User: The target is a DUF4367 domain-containing protein from Gammaproteobacteria, possibly just one domain of it.

Target sequence: MDRNGIKSQYEISKPGYGDGYNVSLKLADDSLLVGFISNKEDAAIRIEQIREFGNAESNYHIYEMEEEESFYFMLSMNGSMSRDNILASSDMFDSRSELESIIKNVVRESQTTRIIDSTEI

Starting minibinder, 79 residues: SKKLKKMVRTLLPAAIFFVARLPDEDELTEEESKEIIRNAMERAESVLGPGISRADLNYIAKEAVIAGFKEFKKIKKQQ

Predicted starting complex, target first:
Amino acid sequence: MDRNGIKSQYEISKPGYGDGYNVSLKLADDSLLVGFISNKEDAAIRIEQIREFGNAESNYHIYEMEEEESFYFMLSMNGSMSRDNILASSDMFDSRSELESIIKNVVRESQTTRIIDSTEI
Amino acid sequence: SKKLKKMVRTLLPAAIFFVARLPDEDELTEEESKEIIRNAMERAESVLGPGISRADLNYIAKEAVIAGFKEFKKIKKQQ
Repeated sequence: MDRNGIKSQYEISKPGYGDGYNVSLKLADDSLLVGFISNKEDAAIRIEQIREFGNAESNYHIYEMEEEESFYFMLSMNGSMSRDNILASSDMFDSRSELESIIKNVVRESQTTRIIDSTEI
Repeated sequence: SKKLKKMVRTLLPAAIFFVARLPDEDELTEEESKEIIRNAMERAESVLGPGISRADLNYIAKEAVIAGFKEFKKIKKQQ
């Protein structure tokens, strides 16, 4: 069924194994932010952090993984990469310019207030 | 094998993020390392789906974690 896909939303889902939760930001065609969170209260906190810091391109850091000839980004709270500041990461992309375009979309779409919790049975 | 290498490759972004929130590799006790691998196997299965033997899952989780620590150490040096 071709329904209007949700353009952007945070999703909380149950992994096939384990007790935690997967949290992601889903864009129209992509799932760009990946996190595994131990409980739903922390998932909500992480989503708010991503909203707070994800609105500035300067918080997105692009890295090349040279052996894969690909690029990814990490979102941090203050533009530096320390253990406690890292909020999310992207998938791998073959082009730096494509990734830069995706960052612009994520800056905008991270502000969505939609949260879908697919763990409700 | 080629199939297992693809699975590890698929896990790389998630593994980097996972290890980013862990103690440095050289600060881990043997027991902490075992628990980290157990958690990584759960996350790998969550990403890759069911149907992977436990031995294969253990292998790909270990390889992904090793690659994640290596990449994250590189990222920290670039700051």

Where does the binder sit?

Expert: It lies across the target's strands, including V34, F36, Y72 and M74, and reaches the loops around Y17, M81 and D91. All structures and binding effects here are inferred by computation, not observed. Each variant is compared with the parent, the best design so far.

User: In the binder, A20 on helix 1 grazes target R83 and I86, while E71 on helix 3 rests on target M65 and hydrogen-bonds to Y72. Would A20S+E71A bind any differently?

Expert: No, essentially no differently in the prediction, so the parent stays. S20 keeps the faint contacts, and A71 has no stable partner. The glutamate's hydrogen bond seems dispensable, perhaps offset by a new one from binder R9 to target S70.

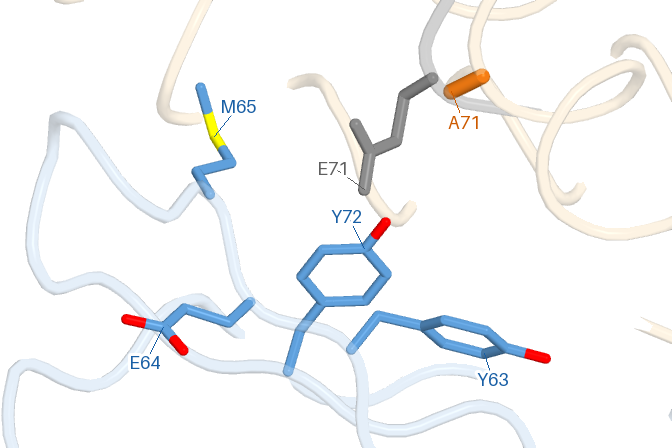
E71A near target Y63, M65 and Y72, with the old side chain gray, the new one orange and target residues blue. In every panel, a dashed line is a polar contact in that particular model; the discussion ignores those that don't recur across predictions.

User: Binder E42 on helix 2 touches target Y17 and G18, and I75 on helix 3 touches target Y63, Y72 and M81. Is E42A+I75L a better binder than the parent?

Expert: No, they are predicted to be on par, and neither swap is kept. A42 fits against target P15, Y17 and F36, its backbone bonding to N22, while L75 retains only target Y63. Gains and losses may cancel.

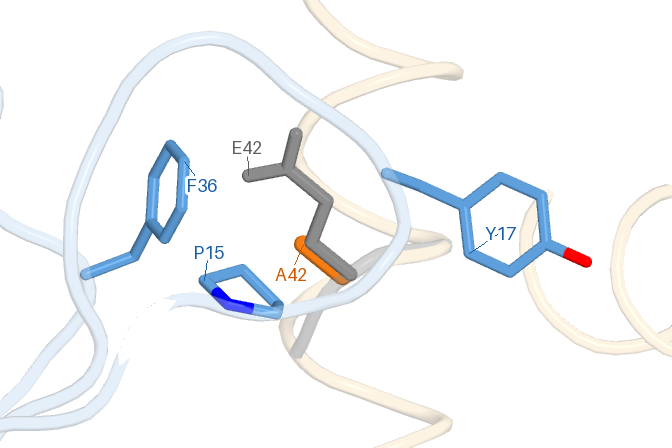
E42A near target P15, Y17 and F36, with the old binder laid onto the new pose.

User: Is binding enhanced by E42S+E71N, which replaces the glutamates lying against target Y17 and Y72, respectively?

Expert: No, modelled binding is essentially unaltered, and the parent stays. S42 hydrogen-bonds to the target's Y17 backbone and touches F36, while N71 makes no lasting contact. Neither glutamate appears essential.

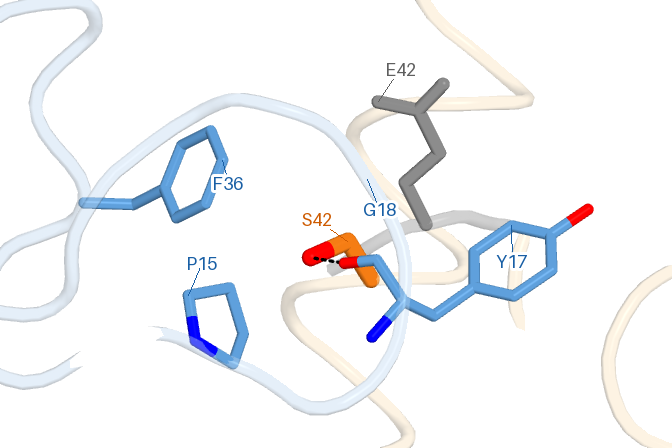
E42S near target P15, Y17, G18 and F36.

User: Binder R21 on helix 1 hydrogen-bonds to the target's I86 backbone, near the like-charged R46. Up, down or flat: how does R21K affect binding?

Expert: Flat, as computed, so arginine stays. Lysine bonds to the target's R83 backbone instead and remains near R46. Either long, positive donor seems able to serve this loop.

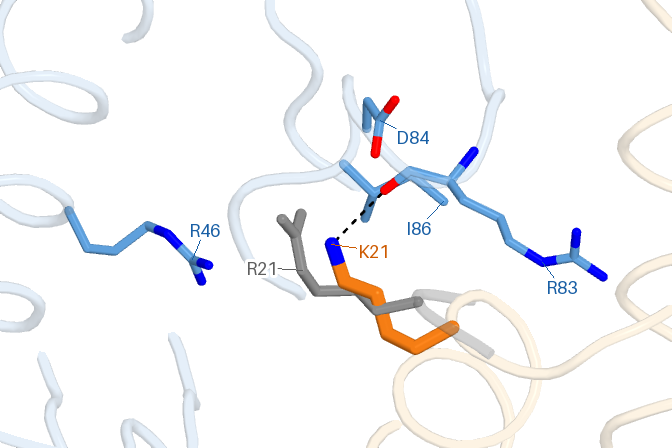
R21K near target R46, R83 and I86.

User: Does E71R, at the binder position touching target M65 and Y72, improve complementarity?

Expert: No, predicted binding worsens. No reliable pose emerges, so contacts cannot explain it. Since variants with alanine and asparagine hold level, arginine's length or positive charge is a likelier problem than losing glutamate.

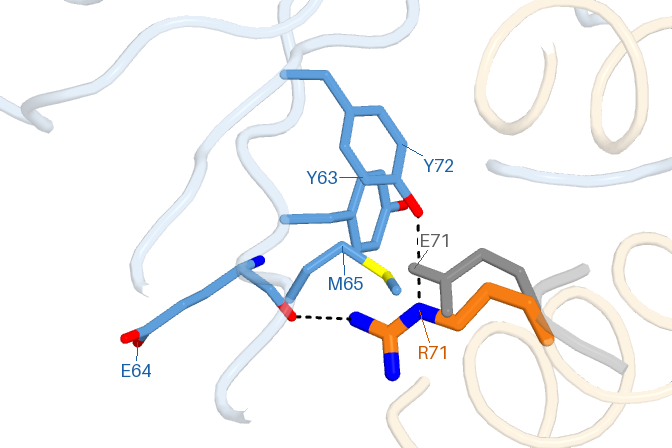
E71R near target Y63, M65 and Y72.

User: Binder S46 on helix 2 touches target P15 and hydrogen-bonds to N22. Would S46L+I75L, which also alters the contact with target Y63, Y72 and M81, bind differently?

Expert: Yes, more weakly by prediction, and the binder's placement is uncertain. Leucine cannot supply serine's side-chain hydrogen bond and might crowd the target, but that swap is not tested alone.

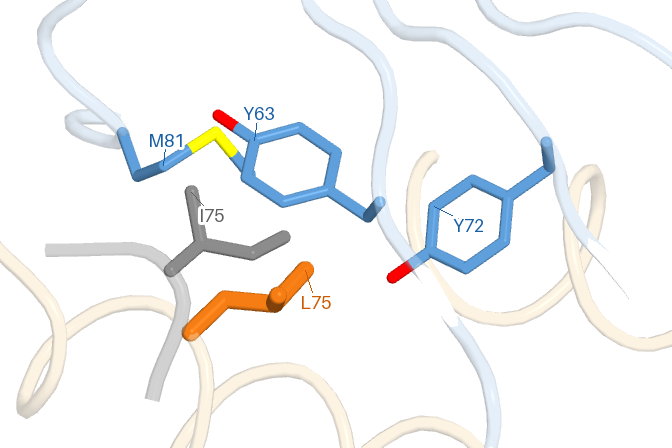
I75L near target Y63, Y72 and M81.

User: Binder I16 on helix 1 sits against target Y72 and M74. Is I16Y a better binder?

Expert: No, it is predicted to be far poorer. There is no trustworthy pose to inspect, though tyrosine may be too large or polar for this hydrophobic spot.

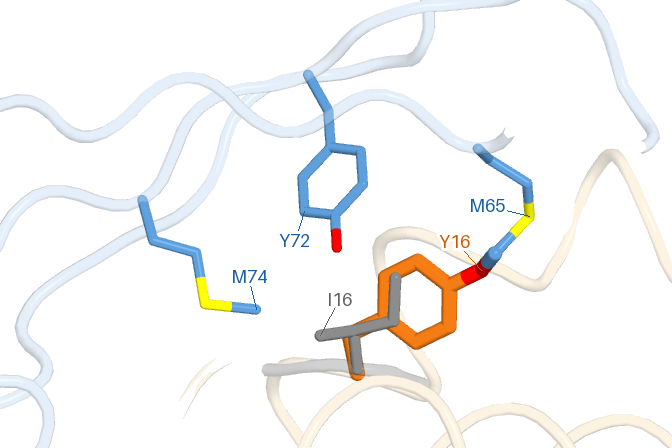
I16Y near target M65, Y72 and M74.

User: The backbone of binder loop residue L22 bonds to target R83, and binder I75 meets target Y63, Y72 and M81. Does L22F+I75T enhance binding?

Expert: No, computed binding is greatly diminished, with no dependable pose. Threonine offers less hydrophobic surface, and phenylalanine could disturb the loop. Either might be responsible.

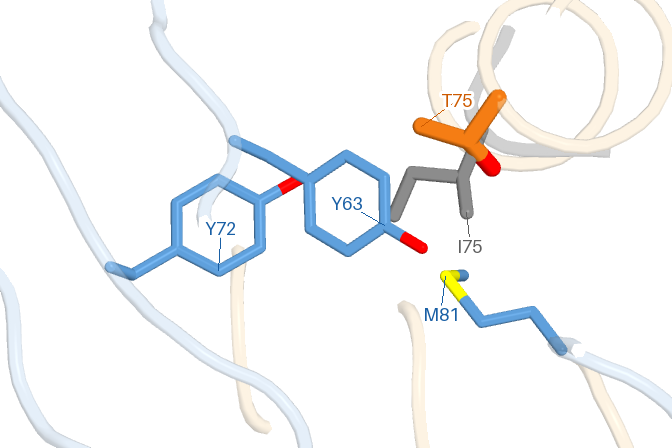
I75T near target Y63, Y72 and M81.

User: Binder T10 on helix 1 has no stable target contact, unlike I75 with its aromatic and methionine partners. Up, down or flat for T10I+I75L?

Expert: Up, by a large predicted margin, and this becomes the parent. I10 only brushes target M92, while L75 touches target Y63 and M81. Binder L12, P13 and I16 gain packing against target M92, Y72 and M81, respectively. Helix 1 may therefore seat better, although neither swap can take sole credit.

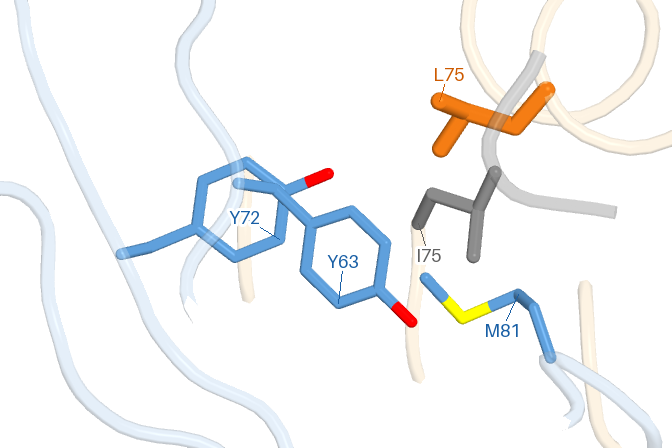
I75L near target Y63, Y72 and M81.

User: Binder R21 now lies against target R83 and I86 and bonds to both backbones, still near R46. Does R21E improve complementarity?

Expert: No, modelled binding worsens sharply. E21 hardly reaches target R46 or R83, and binder R9 loses its salt bridge to target E68. Unlike arginine and lysine, glutamate cannot donate hydrogen bonds to backbone carbonyls, which probably matters more than relieving charge repulsion.

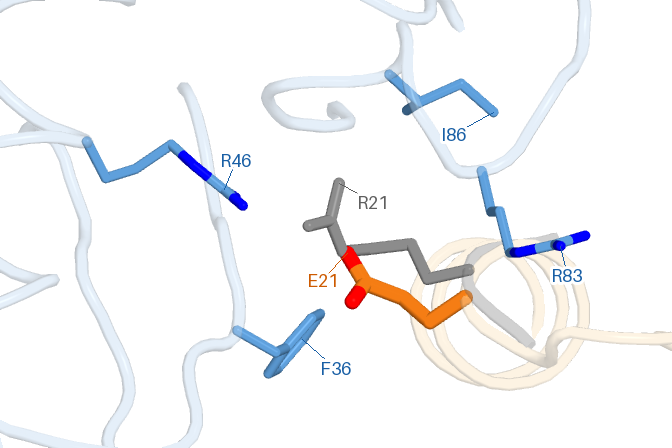
R21E near target R46, R83 and I86.

User: Binder F17 on helix 1 nestles among target L33, V34, M74 and I86 through S89, while E45 on helix 2 skims target Y17. Would F17A+E45I bind differently?

Expert: Yes, it is expected to bind far more weakly. A17 keeps only target M74, although I45 packs against target G16 and Y17. Emptying the ring's pocket is the likely cause, but the swaps are not separated.

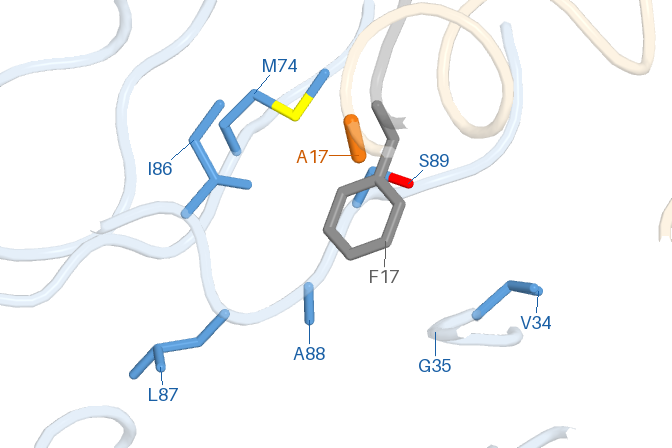
F17A near target V34, M74 and I86 through S89.

User: With binder F17 occupying that pocket in the parent, is F17I alone a better binder?

Expert: No, it is a much poorer one in the prediction. Isoleucine retains target M74, I86, A88 and S89 but misses L33, V34 and L87. Hydrophobicity alone seems insufficient without the ring's reach.

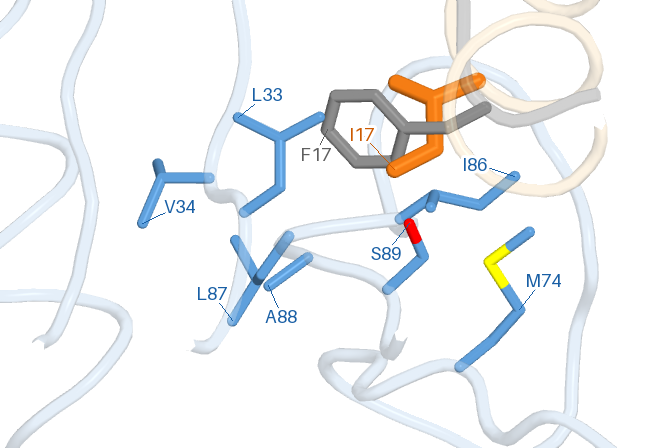
F17I near target L33, V34, M74 and I86 through S89.

User: On binder helix 3, L57 grazes target Y17 and F72 leans on target M81. Does L57F+F72V enhance binding?

Expert: No, predicted binding is greatly diminished. Neither new residue holds a target contact. Valine may be too short to reach target M81, or either swap may upset the binder's own packing.

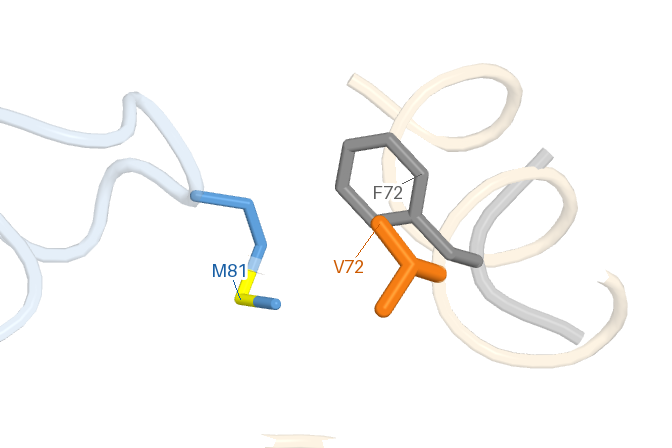
F72V near target M81.

User: Binder I10 lightly touches target M92, and binder loop residue D24 has no regular target partner. Up, down or flat for I10V+D24Y?

Expert: Down, as modelled. Neither replacement engages the target, and binder A20 loses target M81. These small contact changes do not clearly explain the decline.

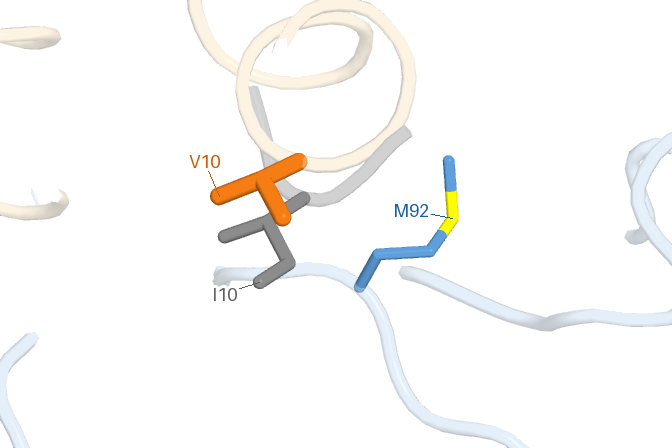
I10V near target M92.

User: In this parent, binder E42 touches target P15 and hydrogen-bonds to N22 and the G16 backbone. Does E42D improve complementarity?

Expert: Yes, predicted binding improves, making this the parent. D42 bonds to the backbones of target G16, Y17 and G18 and packs against P15, G16, Y17 and F36. Binder F18 also gains target F36. The shorter side chain probably positions its carboxylate to accept bonds along the loop, which alanine or serine could not match.

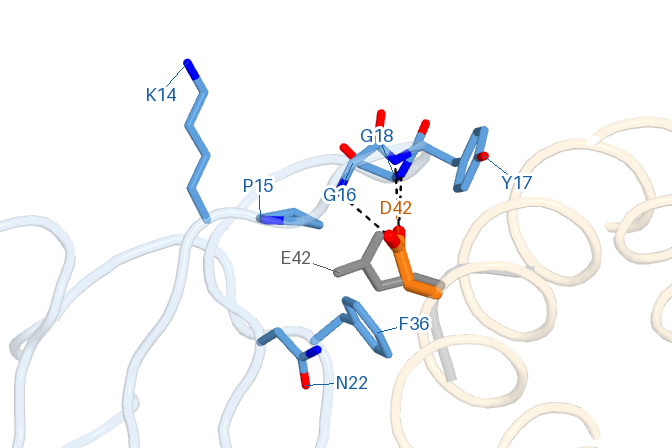
E42D near target P15 through G18, N22 and F36.

User: Binder P13 on helix 1 contacts target Y72, D91 and M92. R43 on helix 2 bonds to target S31, touches L33 and forms a salt bridge with D91. Would P13L+R43M bind differently?

Expert: Yes, far more weakly by computation. L13 keeps proline's partners and adds target S89, but M43 touches only target V34. Binder I16 also loses target Y72 and M74. Both the missing polar bonds and a displaced helix 1 could contribute.

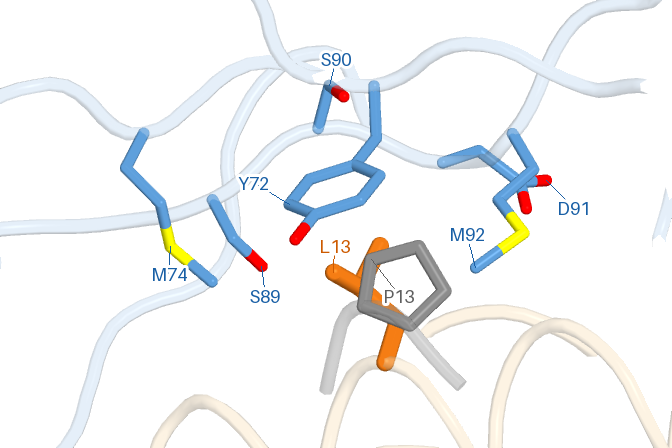
P13L near target Y72, S89, D91 and M92.

User: Binder A20 now touches target M81 and shares a backbone-to-backbone hydrogen bond with R83. Is A20E a better binder?

Expert: No, it is predicted to be far poorer. E20 lies against target R83 and I86, but the backbone bond disappears, as does the packing of binder positions 16 and 20 on target M81. Given the level result with serine earlier, this close approach probably needs a small, uncharged residue.

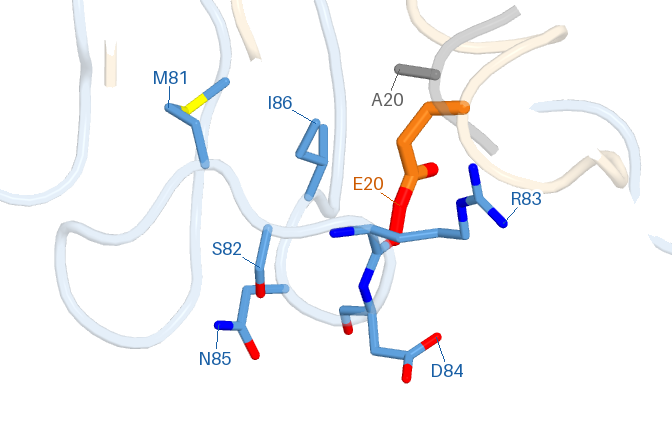
A20E near target M81, R83, D84 and I86.

User: Binder I16 now contacts target M81 as well as Y72 and M74. Does I16Y enhance binding in this parent?

Expert: No, computed binding is again greatly diminished. Y16 keeps target M74 and M81 but loses Y72, and binder A20 and F72 both lose target M81. The larger ring plausibly pushes neighboring contacts apart.

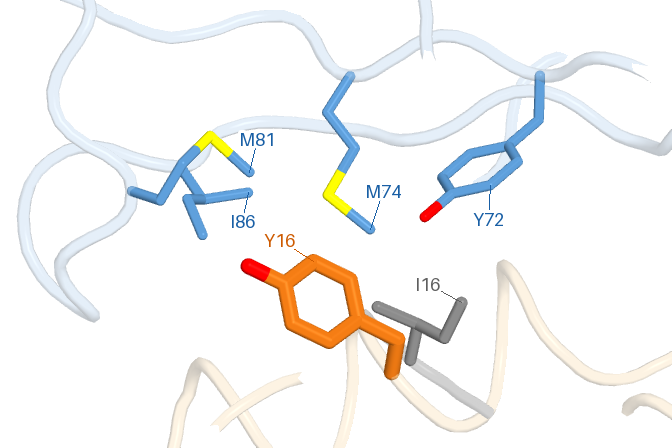
I16Y near target Y72, M74, M81 and I86.

User: Which design comes out best overall?

Expert: The one carrying T10I+E42D+I75L. It is predicted to bind far better than the start, with a confidently modelled interface.

Final sequence: SKKLKKMVRILLPAAIFFVARLPDEDELTEEESKEIIRNAMDRAESVLGPGISRADLNYIAKEAVIAGFKEFKKLKKQQ

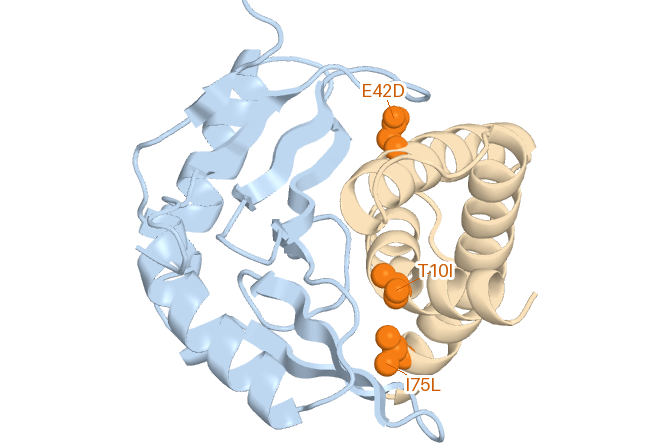
The final complex, with the target pale blue, the binder pale orange and side chains that differ from the start as orange spheres.

User: What does this target want from a binder?

Expert: The predictions favor a closely fitted hydrophobic face on helix 1. Binder F17 supplies an aromatic ring to the pocket around target V34, M74 and L87, and binder I16 supplies a branched aliphatic chain to target Y72, M74 and M81. Binder L12, P13 and F18 extend that face. Binder I10 and L75 are favored as a pair.

At the target's loops, the predictions favor backbone hydrogen bonding. That means a small residue at binder position 20, a positive donor at 21 for target R83 and I86, and aspartate at 42 for target G16 through G18.

They disfavor tyrosine at binder position 16, a smaller residue at 17, glutamate at 20 or 21, and arginine at the otherwise tolerant 71. Binder P13, R43 and F72 also look worth preserving, though that evidence comes only from paired swaps.